# Side-chain preferences of a nanobody against Nodulation protein A

An exposed β-strand edge offers hydrogen bonds to almost any backbone that lines up with it, so a binder must draw its specificity from side chains. On Nodulation protein A from Rhizobium tropici, such an edge lies beside a helix, and charged and nonpolar groups have to be accommodated close together.

Target sequence: MRSKVRWRLCWENELELAEHIELADFFRMTYGPTGPFNAKPFEGSRSWAGARPELRLIAYDANGVAAHLGLLRRFIKIGAIDQLVGELGLYGVRPDLEGLGIGHSVHAMLPVFGELAVPFAFGTVRPALQKHIERFGRYGPVTILSGIRVSSTLPEARLDKPPTRIDDALVIVLPIGRSISDWPAGTVIDRNGPEL

Starting nanobody: DVQLVESGGGLVQAGGSLRLSCAASGFTYETLFEYWGRQAPGKGREWVSDIFVKSGSTYYASSVKGRFTISRDNAKNTLYLQMNNLKPEDTALYYCVKLSRVNRYSLLDVWGQGTQVTVSS

Predicted complex (target, then binder):
Amino acid sequence: MRSKVRWRLCWENELELAEHIELADFFRMTYGPTGPFNAKPFEGSRSWAGARPELRLIAYDANGVAAHLGLLRRFIKIGAIDQLVGELGLYGVRPDLEGLGIGHSVHAMLPVFGELAVPFAFGTVRPALQKHIERFGRYGPVTILSGIRVSSTLPEARLDKPPTRIDDALVIVLPIGRSISDWPAGTVIDRNGPEL
Amino acid sequence: DVQLVESGGGLVQAGGSLRLSCAASGFTYETLFEYWGRQAPGKGREWVSDIFVKSGSTYYASSVKGRFTISRDNAKNTLYLQMNNLKPEDTALYYCVKLSRVNRYSLLDVWGQGTQVTVSS
């Protein structure tokens, strides 16, 4: 049984082509089984699908990339309020490590976001995946909001008006050094760009 | 080499108590976060409780809140789980996990092998 995983936080500009290729392979392996076209963005050396992360939390074991979580500091609009968040996405765990708790340990990386001066970690999960979120059993420090509509642009190259998509989403909020009551009350969120 | 070893499991009657320990050896790194997980036979892994070392903040799964208490002895670098009013559904392999900071941008996540807890009716 694998008993050690080393996590590395790195800025996007620190990744070399070989690391992008390795991550692309990892995402094809982890996202491919979830749907017939979910691996397509990661063909070749591309290691992101929508918005490009600013920072990566990458886990390694003896067999290579074990897990990944991307982070993008951005302003999102919640109702009428511009809110700074650290958006989380591009989450993956290598299939041979699923069920071993390694994915749950990614949430323990959230204190690093305090060092980056983000007031909240923010993520969206499709409602169909609600049971997967509930399986982690950790809802005390993390709040899951339902009934939220999220607007995102599609990752197509349009110069004047990129297409947008509005989805019902479960919104995951983790306050960083503050109360969940500081999160704005709006039920409509504009991501101001593509999903991470 | 770093290692976590759990102890304190065993067979106990429903309503009884056990105290689990997780001893760390070989760690020279600052501990940020520790938790207990459990896995019942034929089921997925379940997070039980965690503790943030610097703040002392603790959190519990709803299924154990009020019955289990997580704590830490910083001098011994040992994590504990006091389990009271045990129920048959608490039967599982209990394992500890330690997240440590190796340097500014590098963390180490280590799992123990676990200790068996069996609660009879």

All structures and binding effects here come from a structure prediction model, and none is measured in a laboratory. Numbering is sequential along each chain and follows no antibody scheme.

In the starting design, binder Y105, L107 and D109 in CDR3, followed by framework W111, form backbone hydrogen bonds with target L9, W7, V5 and S3, respectively. Binder Y35 and W47 rest against H104 of the target helix, while binder D1 and D50 form salt bridges with target K4 and R138. Each candidate is made from the working design, the best so far, and compared with it.

## The paired strand and its surroundings

The first candidate swaps Y to K at position 105, where the tyrosine pairs with the backbone of target L9 and lies against that residue. Predicted binding is about the same, and the swap is not kept. Lysine preserves both contacts, which suggests that they do not require an aromatic ring.

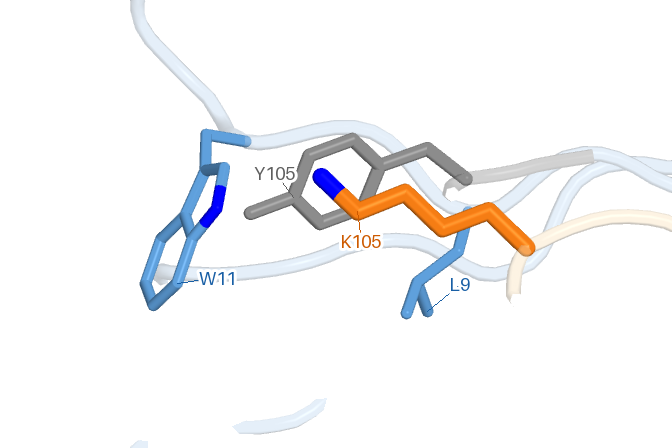
Y to K at position 105 near target L9 and W11, with the old side chain gray, the new one orange and target residues blue. Only one of the repeated predictions is pictured each time, with dashes for its possible hydrogen bonds; the text follows the consensus of the predictions, so the two can differ.

The next candidate combines Y to V at position 59 in CDR2 with L to V at position 99 in CDR3. The tyrosine has no steady partner, and the leucine only grazes target W7 and A108. By the score, the pair is level with the working design, which stays in place. Binder V59 meets target R138, and binder V99 brushes target S105. Small gains and losses may cancel, but the two effects cannot be separated.

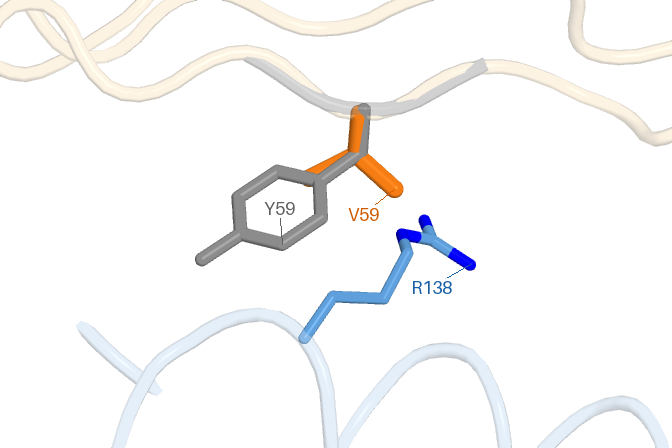
Y to V at position 59 beside target R138, with the old binder overlaid on the new pose.

Swapping L to W at position 108 replaces a side chain in marginal contact with target V5 and R6. This candidate is a far poorer predicted binder and is dropped. The model cannot place it reliably, so its contacts are unknown. The large indole may be hard to fit beside the paired strands.

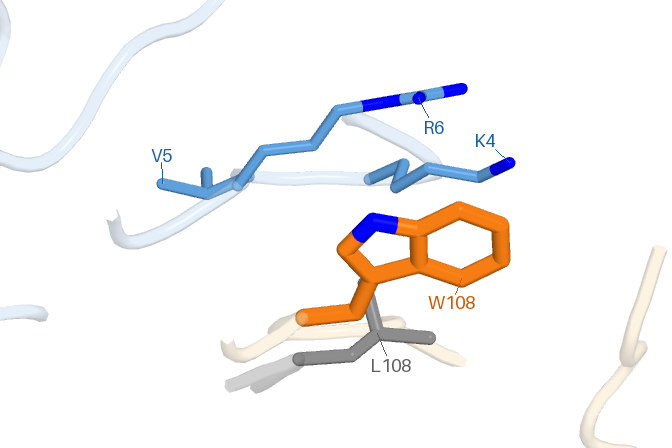
L to W at position 108, with target K4, V5 and R6.

Y to L at position 35 in CDR1 comes together with V to R at position 102 in CDR3. The tyrosine hydrogen-bonds to the backbone of target G101 and leans on target H104, while the valine just reaches target R6. Expected affinity changes little, and neither swap is retained. The nanobody adopts a different pose, with its L35 skimming target A117 and its R102 lacking a steady partner. The tie therefore says little about either swap in the original arrangement.

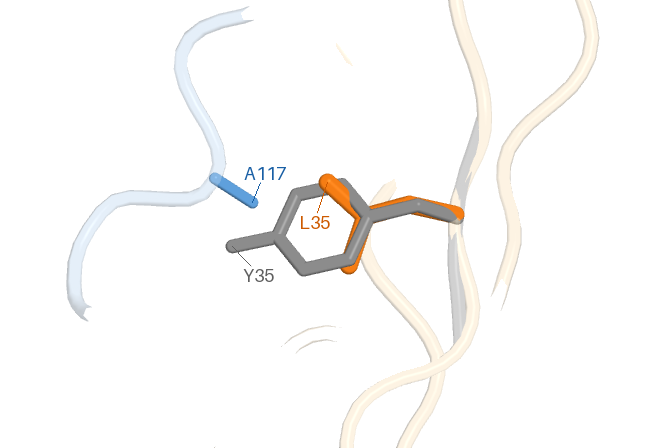
Y to L at position 35 with target A117, the old binder superimposed on the new pose.

D to E at position 109 lengthens an acidic residue that pairs with and rests on target V5 and hydrogen-bonds to target S105. The swap is predicted to leave binding essentially unchanged, so aspartate stays. Glutamate keeps these contacts and adds a hydrogen bond to target W7, but binder V2 and V110 lose contact with target K4, possibly offsetting the gain.

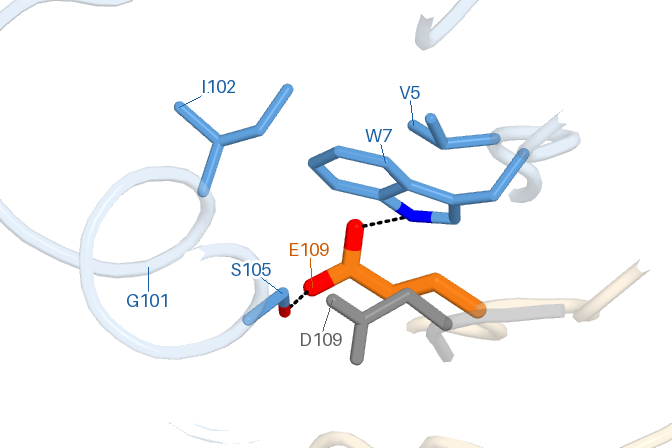
D to E at position 109 among target V5, W7, G101, I102 and S105.

Another candidate joins D to E at position 50 in CDR2 with Y to I at position 105. The aspartate forms the salt bridge to target R138, and the tyrosine pairs with target L9. Together the swaps are predicted to destabilize the complex severely, and both are discarded. No dependable pose emerges. Either contact could be disturbed, and this candidate alone cannot assign the loss.

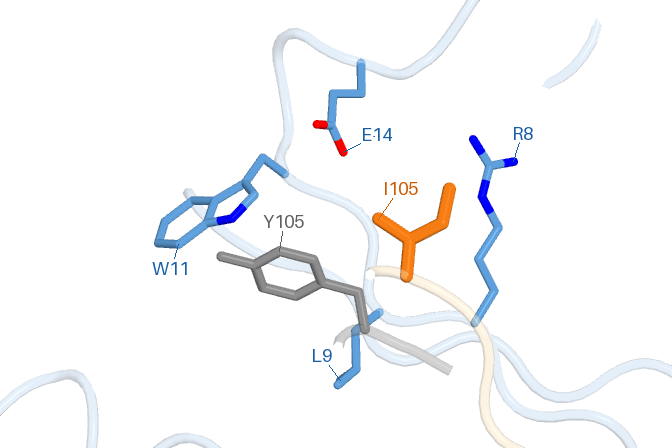
Y to I at position 105, with target R8, L9, W11 and E14.

## CDR3 around target R6 and L9

S to F at position 106 and L to D at position 108 alter two residues that lightly touch target R6, the serine also grazing target W7 and the leucine target V5. The candidate is inferior by the score and is set aside. Its placement is too uncertain for contacts to explain the result or implicate one swap.

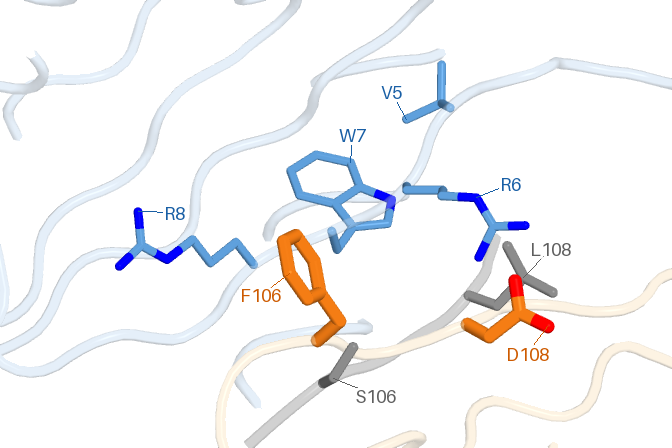
S to F at position 106 and L to D at position 108, along target V5, R6, W7 and R8.

S to E at position 106 changes the same serine, with its faint contacts to target R6 and W7. The swap is predicted to improve binding, and this candidate becomes the working design. The glutamate forms a salt bridge with target R6, while binder Y95 and W111 gain contacts with target L100 and K4, respectively. The likely reason is that a longer, negatively charged side chain can engage an arginine that serine scarcely reaches.

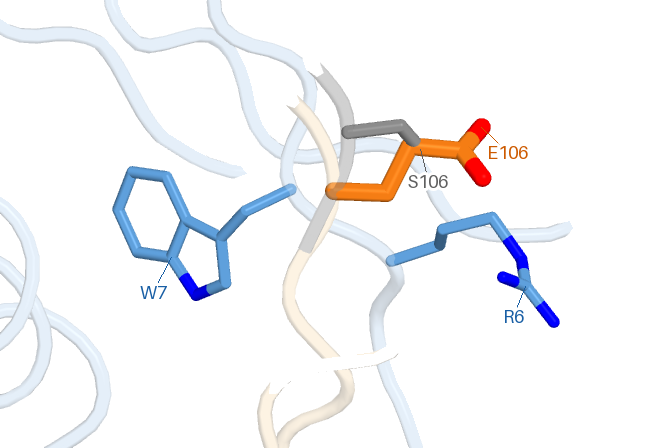
S to E at position 106, next to target R6 and W7.

Y to I at position 105 now appears alone, replacing the ring that lies against target L9. It is expected to reduce affinity, and tyrosine remains. Isoleucine keeps both the backbone bond and the packing, so the local contacts do not explain the drop. Elsewhere, binder R101 loses a hydrogen bond to the backbone of target A108, which may contribute.

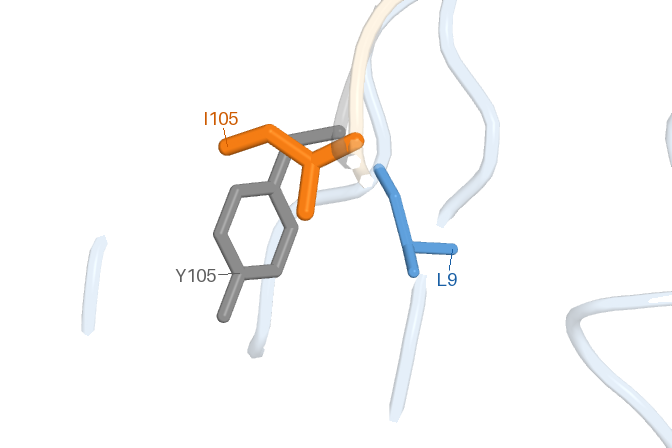
Y to I at position 105, opposite target L9.

V to W at position 102 puts a large ring where valine makes only glancing contact with target R6. The swap is predicted to impair binding greatly and is rejected. Tryptophan engages that arginine no more closely. The binder's N-terminus gains contacts with target R2, while its R101 and W111 lose theirs with target A108 and I102. The added bulk may shift the interface without contributing packing of its own.

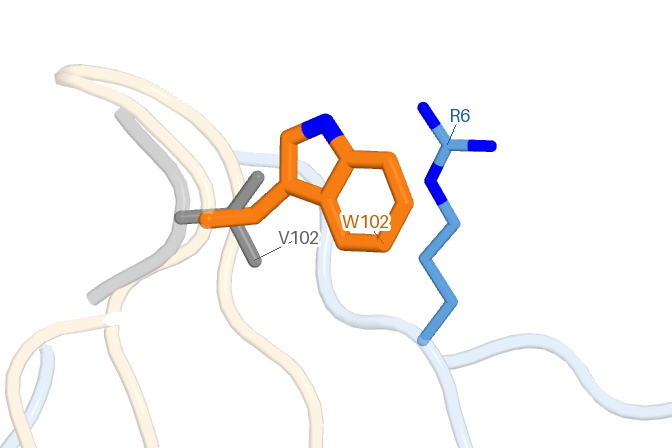
V to W at position 102, with target R6.

## Along the strand and toward the helix

Y to Q at position 105 is combined with L to F at position 107. Both old residues pair with the target strand, the tyrosine lying on target L9 and the leucine against target W7 and M109. The candidate is a far better predicted binder, and both swaps join E106 in the working design. Glutamine keeps the backbone bond but gives up the packing on target L9. Phenylalanine retains the leucine's contacts and also reaches target L57 and V112. Fuller occupation of this nonpolar patch between strand and helix is a plausible cause, although the gain belongs to the pair.

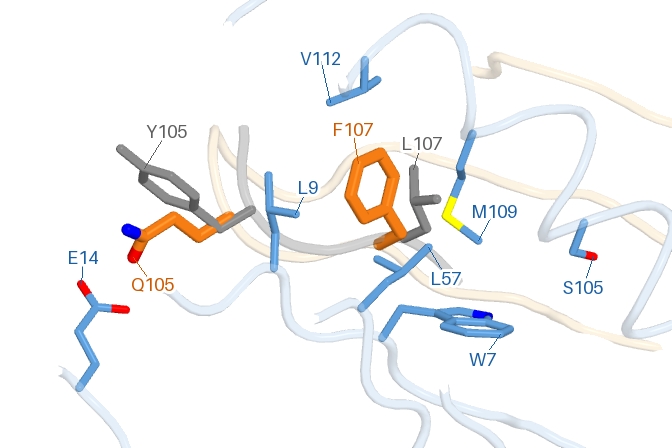
L to F at position 107 and Y to Q at position 105, with target residues including W7, L9, L57, M109 and V112.

D to E at position 109 is tested again in this background, where aspartate pairs with target V5, hydrogen-bonds to target W7 and S105, and rests against that tryptophan. The candidate is slightly superior by the score and is carried forward. Glutamate holds the same hydrogen bonds without the packing. Binder R45 and W47 gain hydrogen bonds to target L100 and H104, while binder Y35 loses one to target L100. The extra methylene may let the domain settle a little differently, a small benefit that seems to depend on context given the earlier tie.

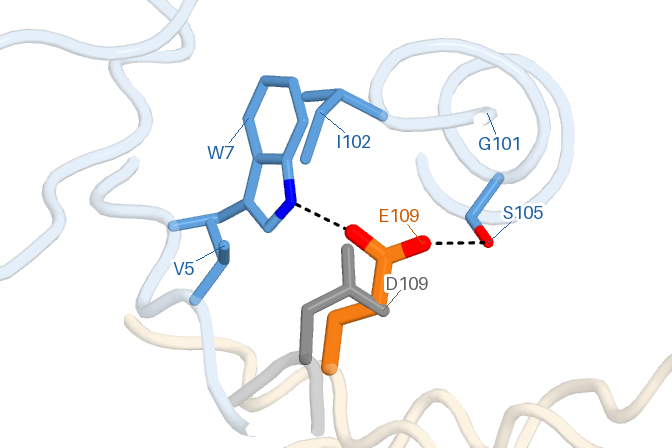
D to E at position 109, surrounded by target V5, W7, G101, I102 and S105.

Q to W at position 105 replaces a residue whose only steady contact is the backbone bond to target L9. The swap is predicted to destabilize the complex and is not adopted. Tryptophan keeps that bond and adds packing against target L9 and W11, while binder V2 and Y35 lose contact with target K4 and H104. Covering more nonpolar surface at this end of the strand apparently brings no net benefit.

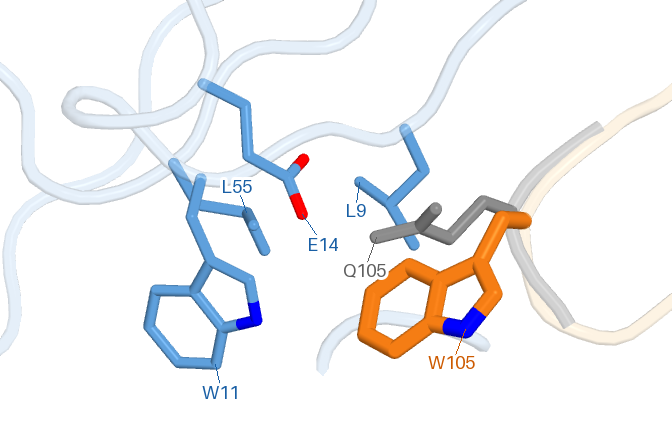
Q to W at position 105 near target L9, W11, E14 and L55.

Q to L at position 105 exchanges the same backbone-paired glutamine for a nonpolar residue of similar size. The result is a poorer predicted binder, so glutamine stays. Leucine pairs with and rests on target L9, but the salt bridge between binder R101 and target E115 disappears. Since lysine matches tyrosine, while isoleucine, tryptophan and leucine each trail the residue they replace, the position may prefer a side chain with a polar tip.

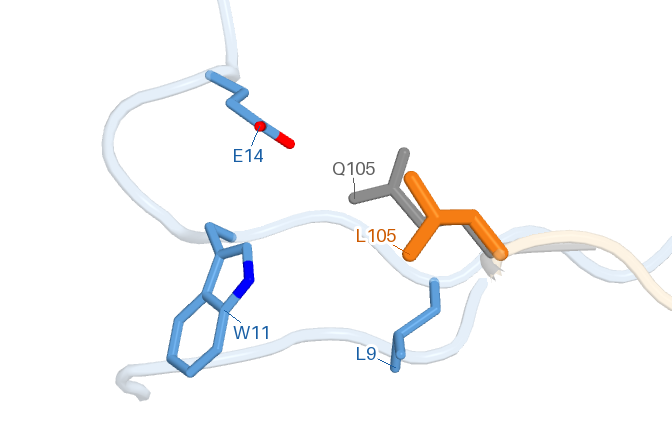
Q to L at position 105, with target L9, W11 and E14.

F to I at position 107 removes a ring that, in the working design, sits against target W7 and M109. This swap is expected to reduce affinity, and phenylalanine is retained. Isoleucine keeps the backbone bond and the contact with target M109 but no longer packs against target W7. A shorter, β-branched side chain probably spans the patch less well, which supports a role for the ring in the earlier double swap.

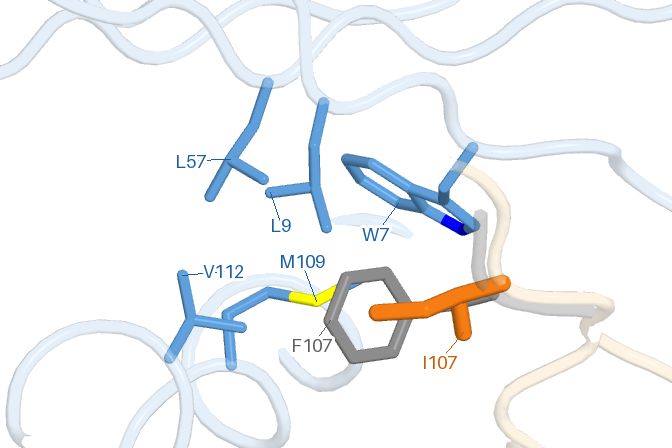
F to I at position 107 among target W7, L9, L57, M109 and V112.

## The whole interface

The best design overall carries Y to Q at position 105, S to E at position 106, L to F at position 107 and D to E at position 109. It is a far better predicted binder than the start, and its interface is modelled with confidence.

Final sequence: DVQLVESGGGLVQAGGSLRLSCAASGFTYETLFEYWGRQAPGKGREWVSDIFVKSGSTYYASSVKGRFTISRDNAKNTLYLQMNNLKPEDTALYYCVKLSRVNRQEFLEVWGQGTQVTVSS

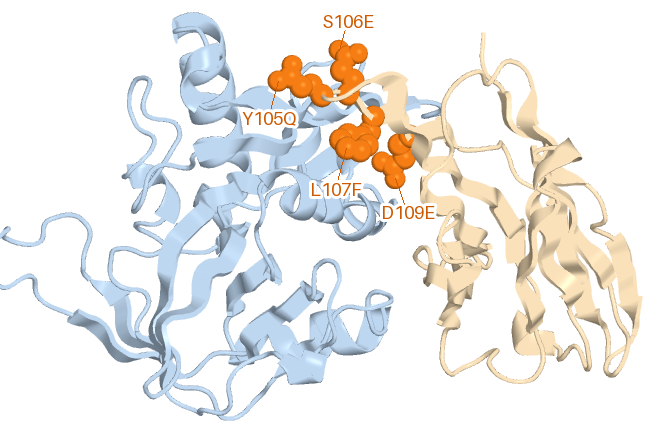
The final complex, with the target pale blue, the binder pale orange and side chains that differ from the start as orange spheres.

The predictions favor a binder that pairs its backbone with the target's strand edge through positions 105, 107, 109 and 111. Along that segment, they favor a polar residue such as glutamine at 105, glutamate at 106 facing target R6, and phenylalanine at 107 against target W7 and M109. An acid at 109 hydrogen-bonds to target W7 and S105, with at most a slight advantage for glutamate.

Around this core, binder F33, Y35, W47, F52 and L99 cover the target helix, and binder D1 and R101 pair with target K4 and E115, though no candidate isolates their contributions. The predictions disfavor tryptophan at binder positions 102 and 108, isoleucine at 107, and isoleucine, leucine or tryptophan at 105, even where the side chain adds contacts.